Sequence variants of a minibinder against ribosomal protein bL28

The target is large ribosomal subunit protein bL28: MSRSCELTGKGVQSGNNVSHANNKTKRKFLPNLCNVTLISDALGQRFRLRVSAAALRSVEHRGGLDAFLLKADENELSMRARLLRRQIVKKAAEAA

The starting binder is: GADAGMSDAALERRTRRAMREAVEDEAEAGPENVKVIIDRSASPRTRRLYRRYFREFRRERRQQ

A model of the two together, with the target as the first chain:
């Protein structure tokens, strides 16, 4: 099931149909989406997401899902990720 | 952070549930196919609970 990254929205670029007319030596390769389990401390919940390797590296670099979402530019987030960020911000405000 | 205002019992229940679900994800997909990442912004107490439960649940699964 080829999908875009659930955090960044990046994914396969109009290539789900490998064109036989595009019979070059370079093969269309679906982005390598990884299944990851990320735990949001702010929400106290586990999320199982399919993400690109790039997004996963960003999450790891920033130290987790919450930090990734809070620090990301809005334009680099998928719709689902924006909703998750909104929930995290709301939960943090209630705890403060 | 997010553990502010939460009782110790509630925090333990929340972290235990989340970690049990994460270990179940790992078991379903295989450890090579799932990464479990705990947010470094979590308080030291919360991180210790997550790591404790992670090890406990993985140990339980190895026994069965």
């Amino acid at each position: 099931m080829s999908r875009s990254c659930e955090l960044t929205g990046k994914g396969v670029q109009s290539g789900n149909n490998v064109s036989h007319a595009n019979n070059k030596t370079k093969r269309k390769f679906l982005p390598n989406l990884c299944n990851v389990t990320l735990i949001s401390d702010a929400l106290g919940q586990r999320f199982r997401l399919r993400v690109s390797a790039a997004a996963l590296r960003s999450v790891e670099h920033r130290g987790g899902l919450d930090a990734f979402l809070l620090k990301a530019d809005e334009n680099e987030l998928s719709m689902r990720a924006r909703l998750l960020r909104r929930q995290i911000v709301k939960k943090a405000a209630e705890a403060a | 952070g997010a553990d502010a205002g939460m009782s110790d019992a509630a925090l333990e229940r929340r972290t235990r549930r989340a970690m049990r679900e994460a270990v179940e994800d790992e078991a379903e997909a295989g450890p090579e196919n799932v990464k479990v990442i705990i947010d470094r912004s979590a308080s030291p107490r919360t991180r210790r609970l997550y790591r404790r439960y992670f090890r406990e649940f993985r140990r339980e699964r190895r026994q069965q």

All structures and outcomes here are model predictions, untested by experiment.

1. We begin with the binder mutations Ala2His and Ala42Tyr, which give a large predicted loss against the starting design, our first parent sequence. Both loop alanines rest against target Asp41, and the variant has no reliably modelled binding position. Rings may be too bulky where methyl groups fit, although either mutation could be responsible.

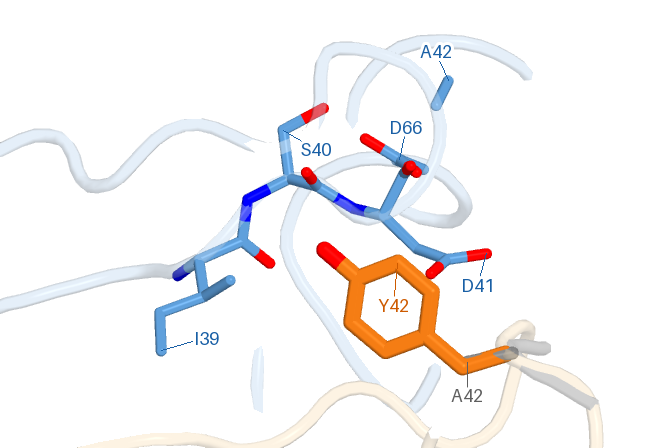
Ala42Tyr is overlaid on the parent pose, with the old side chain gray, the new one orange and target residues, including Asp41, blue. Throughout, dashed lines are the polar contacts of just the one model drawn; the text counts only contacts that most of the models share.

2. With Arg14Lys and Ala42Arg, predicted affinity decreases. Arg14, in the binder's first helix, hydrogen-bonds to the backbone of target Asp41 and lies against target Gly44. Lysine keeps the charge but is shorter and lacks arginine's flat hydrogen-bonding group. That may matter, but the new complex is uncertain.

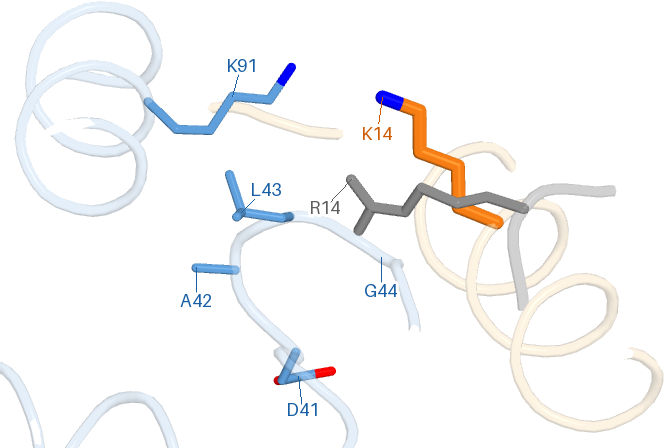
Arg14Lys is shown beside target Asp41, Ala42, Leu43 and Gly44.

3. The calculation strongly disfavors Arg14Leu with Asp25Tyr. In the parent, Asp25 of the first helix hydrogen-bonds to target Thr37 and forms salt bridges with target Arg46 and Arg48. Tyrosine lacks that negative charge, and a leucine side chain cannot hydrogen-bond, so two polar anchors are probably lost together.

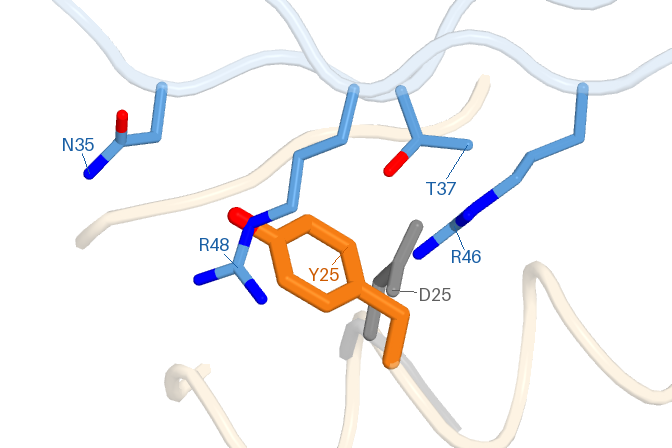
Asp25Tyr is overlaid on the parent pose near target Thr37, Arg46 and Arg48.

4. Asp39Pro with Thr46Ala brings a predicted gain. The binder's loop Asp39 hydrogen-bonds to the backbone of target Leu65 and Asp66, but sits near the latter's negative charge. Proline instead leans on target Ile39, plausibly trading repulsion for hydrophobic contact. New hydrogen bonds join binder Ser41 to target Gly63 and binder Tyr50 to target Asp41, while binder Ile37 loses a backbone bond to target Ile39. Position 46, in the binder's second helix, only grazes the target either way, and its share is unknown. Both mutations enter the parent sequence.

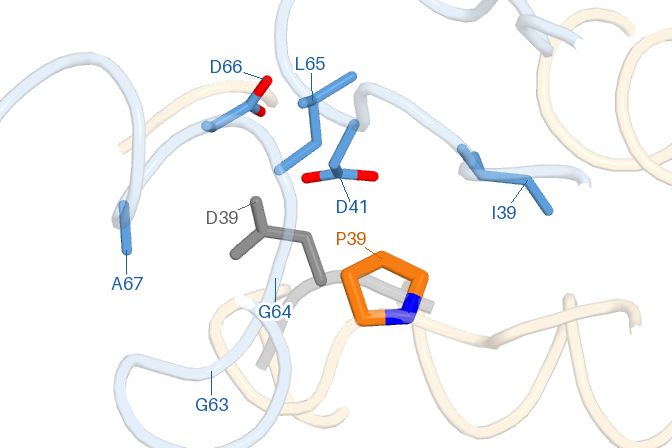
Asp39Pro appears with target Ile39, Asp41 and the stretch around Asp66.

5. Arg14Thr plus Tyr50Lys underperforms this new parent in silico. Tyr50, on the binder's second helix, combines its hydrogen bond with packing against target Ile39. No dependable arrangement emerges for the variant, but lysine lacks the ring, and threonine is probably too short to reach the target backbone.

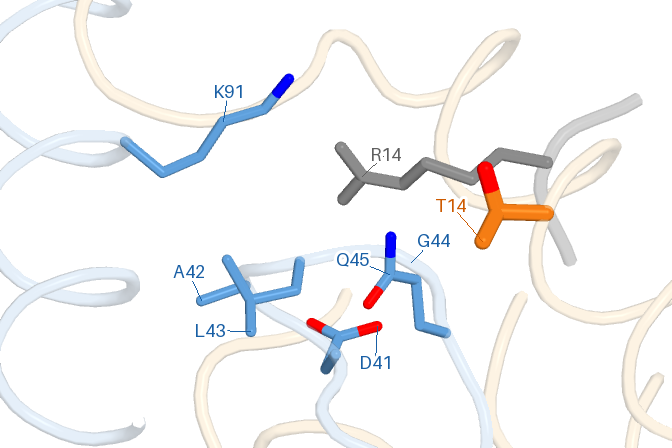
Arg14Thr is superimposed on the parent pose beside target Asp41 and Gly44.

6. For Arg14Met with Asp25Glu, the predicted loss is large. Methionine is long but cannot donate arginine's hydrogen bonds. Glutamate keeps the charge that pairs with target Arg46, yet its extra carbon may misplace the carboxylate. Without a trustworthy structure, both explanations remain inferences.

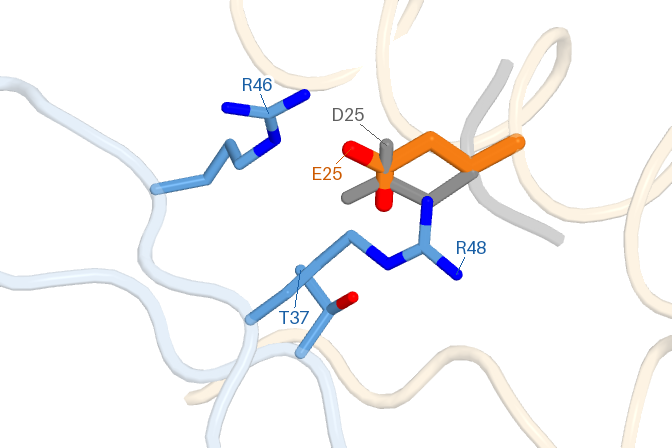
Asp25Glu is laid onto the parent pose by target Thr37, Arg46 and Arg48.

7. Asp25Trp and Asn33Thr together decrease predicted affinity sharply. The binder's loop Asn33 only brushes target Asn35, so suspicion falls on the tryptophan, which replaces a small acid with a large neutral ring beside two target arginines.

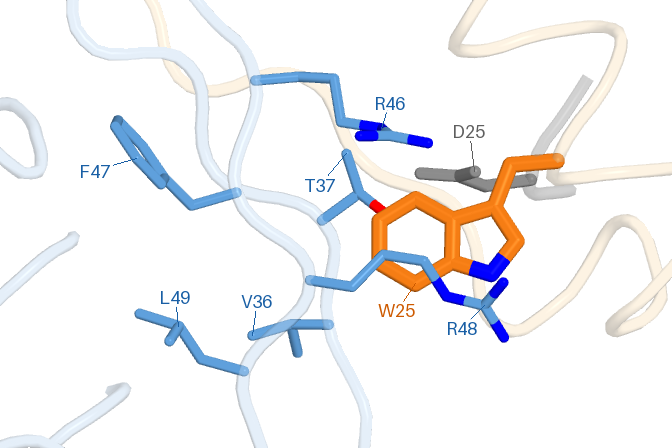
Asp25Trp is overlaid on the parent pose among target Thr37, Arg46, Phe47 and Arg48.

8. Gly1Pro with Arg61Leu is favored by the calculation. Neither binder position, at the amino terminus or late in the second helix, holds a lasting target contact before or after, so direct contacts do not explain the result. Elsewhere, binder Ala22 now meets target Arg46, binder Val36 meets target Ile39, and binder Glu26 hydrogen-bonds to target Thr37. A backbone bond between binder Lys35 and target Asn35 disappears. Both mutations are carried forward.

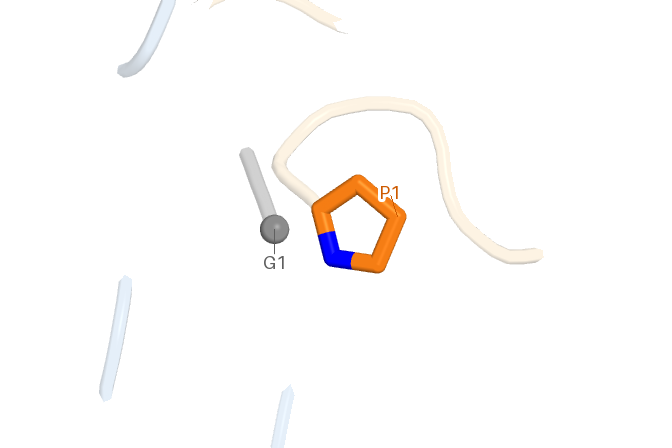
Gly1Pro is shown with no target residue near enough to draw.

9. Met19Trp with Glu21Tyr underperforms by a wide margin in silico. In the parent's first helix, Met19 lightly touches target Ile39, while Glu21 lies along target Arg46 and forms a salt bridge with it. The variant cannot be placed with confidence. Tryptophan may crowd the interface, but its effect cannot be separated from tyrosine's.

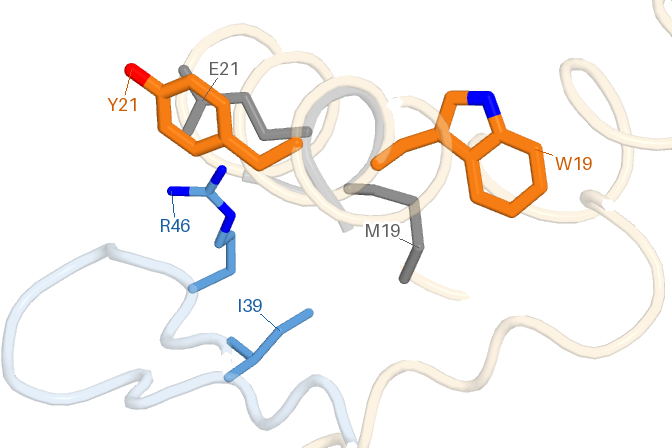
Glu21Tyr and Met19Trp are superimposed on the parent pose with target Ile39 and Arg46.

10. Combining Met19Arg and Ile37Leu produces a large predicted loss. The binder's loop Ile37 nestles against target Leu38, Leu56 and Glu60. Leucine branches differently and may fit less well, while arginine brings a charge near the hydrophobic target Ile39.

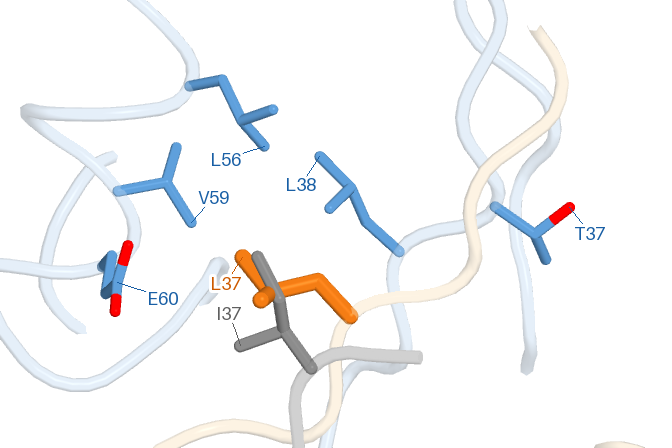
Ile37Leu is seen with target Leu38, Leu56, Val59 and Glu60.

11. Ala2Ser with Asp25Asn is heavily disfavored by the calculation. Binder Ala2 has only marginal contact in this parent. Asparagine nearly matches aspartate in shape but cannot form the salt bridge to target Arg46, which suggests that charge matters at binder position 25.

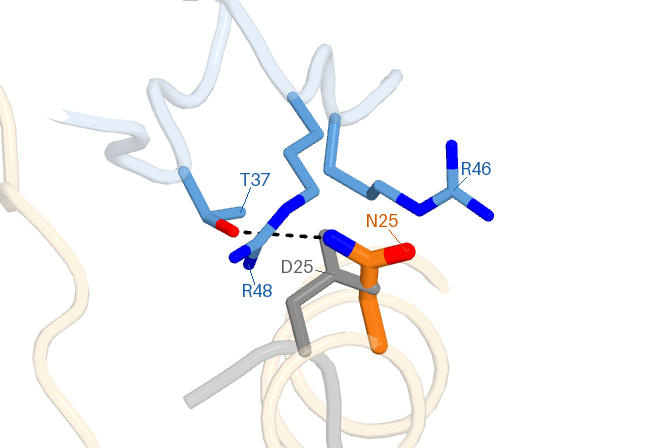
Asp25Asn is shown beside target Thr37, Arg46 and Arg48.

12. Asp25Trp returns, now with Ser41Lys, and predicted affinity decreases steeply. The binder's loop Ser41 scarcely reaches target Gly63 in this parent. Two variants sharing the tryptophan now lack a credible modelled complex, pointing to the replacement of Asp25 without isolating it.

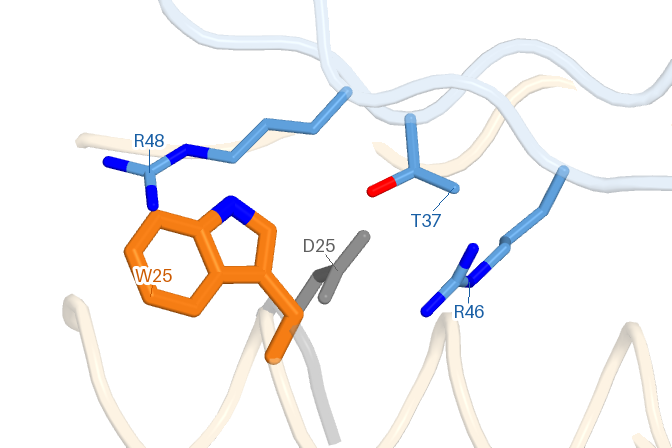
Asp25Trp appears next to target Thr37, Arg46 and Arg48.

13. Arg14Phe and Ala46Ser give a large predicted loss. In the parent, Arg14 rests on target Gly44, whereas Ala46 hardly meets target Asp41. The new geometry is unresolved, but a nonpolar ring seems a poor partner for the backbone carbonyls of this target loop.

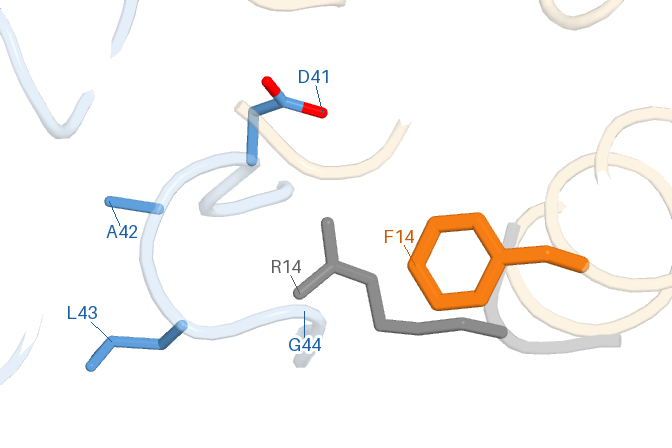
Arg14Phe is drawn with target Asp41, Ala42, Leu43 and Gly44.

14. Met19Gln with Ala42Arg greatly underperforms in silico. Arginine might be expected to attract target Asp41, which binder Ala42 touches, yet no convincing complex results. The site may need a small residue, or glutamine may be too polar beside target Ile39.

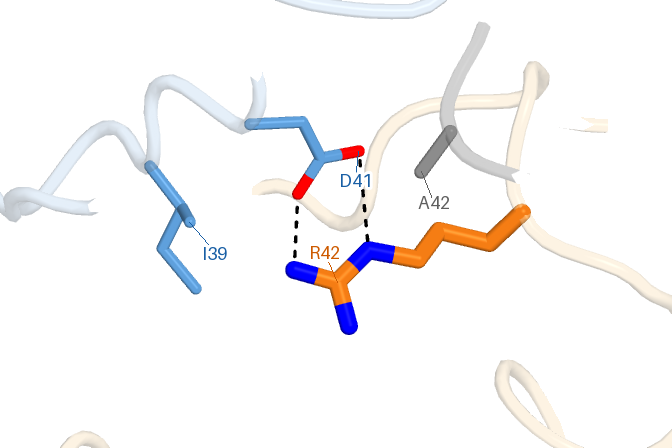
Ala42Arg is shown near target Ile39 and Asp41.

15. The loop mutations Val36Asn and Arg40His are disfavored by the calculation. Binder position 36 leaves target Ile39 for target Leu56 and Glu60, hydrogen-bonding to the latter. His40 preserves arginine's backbone bond to target Gly63. Other binder residues move onto Ile39, but binder Glu21 loses its salt bridge, and binder Ala22 its packing, with target Arg46. The new contacts apparently do not repay the rearrangement.

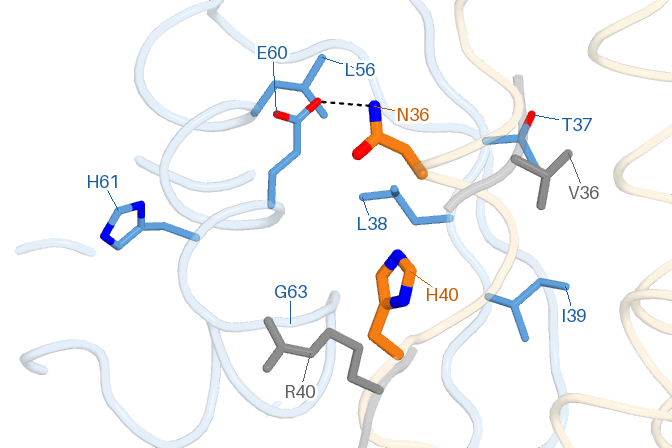
Arg40His and Val36Asn appear with target Ile39, Leu56, Glu60 and Gly63.

16. Met19Glu plus Asp25Glu causes a large decrease in predicted affinity. One mutation puts a charge near target Ile39, and the other lengthens the acid facing target Arg46 and Arg48. Either could explain why the model finds no reliable arrangement.

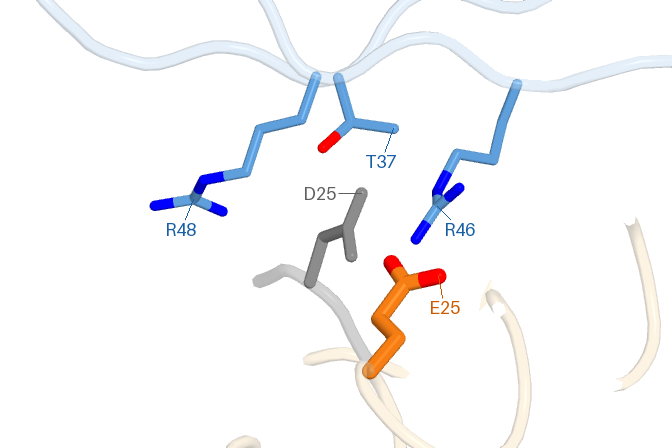
Asp25Glu is overlaid on the parent pose near target Thr37, Arg46 and Arg48.

17. Glu12Arg with Glu21Phe yields a large predicted gain. Binder Phe21 gives up the salt bridge but still lies against target Arg46, where a ring could make a cation–π interaction. Binder Met19 and Ala22 now press on target Ile39, and binder Pro39 on target Asp41, although binder Ile37 leaves target Leu38. Binder position 12 has no persistent target contact before or after, but may contribute indirectly. The result also suggests that tryptophan, more than the ring at 21, hurt variant 9. Both mutations join the parent sequence.

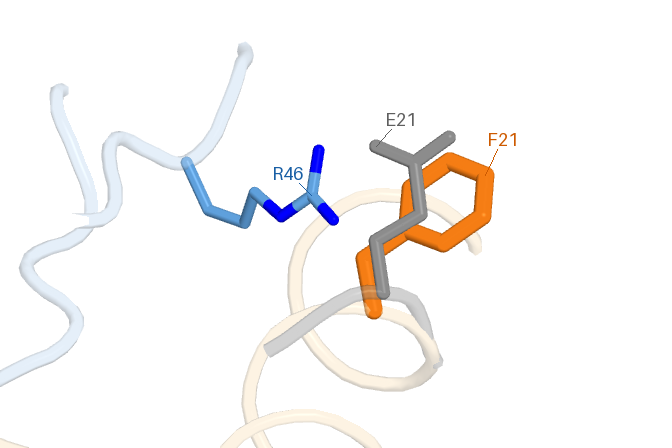
Glu21Phe is shown beside target Arg46.

18. The calculation strongly disfavors Ile37Arg with Ile38Lys. In the parent, Ile37 contacts target Glu60 and Ile38 skims target Gly63. Despite that nearby acid, the variant has no well-defined binding position. Two flexible, charged side chains may unsettle a loop shaped by branched hydrophobic ones.

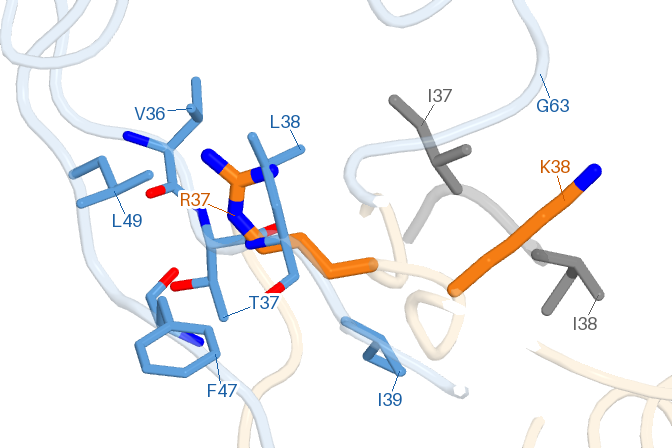
Ile37Arg and Ile38Lys are laid onto the parent pose near target Leu38, Ile39 and Gly63.

19. With Arg14Ser and Pro39Tyr, the predicted loss is large. The parent's Arg14 hydrogen-bonds to the backbone of target Asp41 and Ala42, and its Pro39 fits against target Ile39 and Asp41. Serine probably cannot span the gap, while tyrosine adds bulk and removes proline's restraint on the loop.

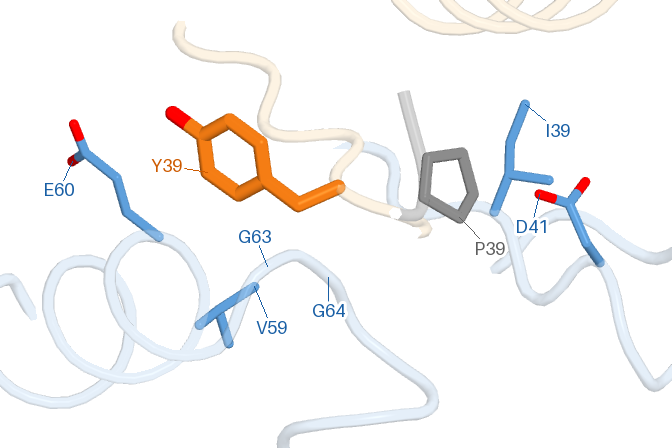
Pro39Tyr is drawn with target Ile39, Asp41, Gly63 and Gly64.

The best design overall is variant 17, which far outperforms the start in silico and carries Gly1Pro, Glu12Arg, Glu21Phe, Asp39Pro, Thr46Ala and Arg61Leu: PADAGMSDAALRRRTRRAMRFAVEDEAEAGPENVKVIIPRSASPRARRLYRRYFREFRRELRQQ

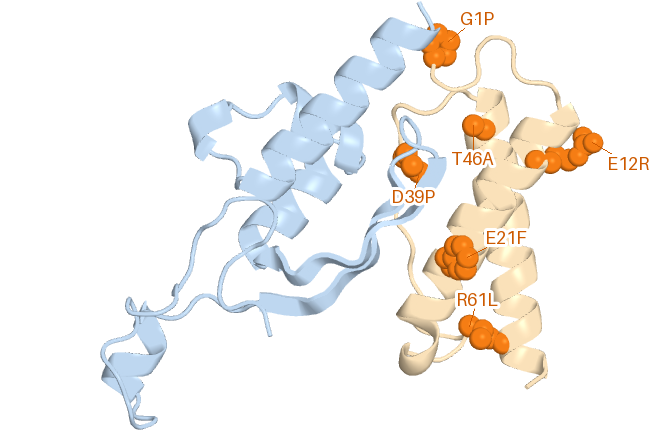
The final complex shows the target in pale blue, the binder in pale orange and side chains that differ from the start as orange spheres.

So what does this target want? Because the mutations come in pairs, preferences at single positions are inferences. On the binder's first helix, the predictions favor Arg14 to hydrogen-bond with the target backbone at Asp41 and Ala42, and Phe21 to lie against target Arg46. They also favor the short acid Asp25, paired with target Arg46, alongside Glu26, paired with target Arg48. Both acids hydrogen-bond to target Thr37.

Around target Ile39, the predictions favor a hydrophobic cluster of binder Met19, Ala22, Val36, Pro39 and Tyr50, with the tyrosine also hydrogen-bonding to target Asp41. In the binder's loop, they favor keeping Ile37, a small residue at 42 and the backbone bond from position 40 to target Gly63. They disfavor variants that replace binder Arg14, lengthen or neutralize Asp25, enlarge Ala42, or put bulky or polar residues at 19, and they suggest keeping binder acids away from target Asp66.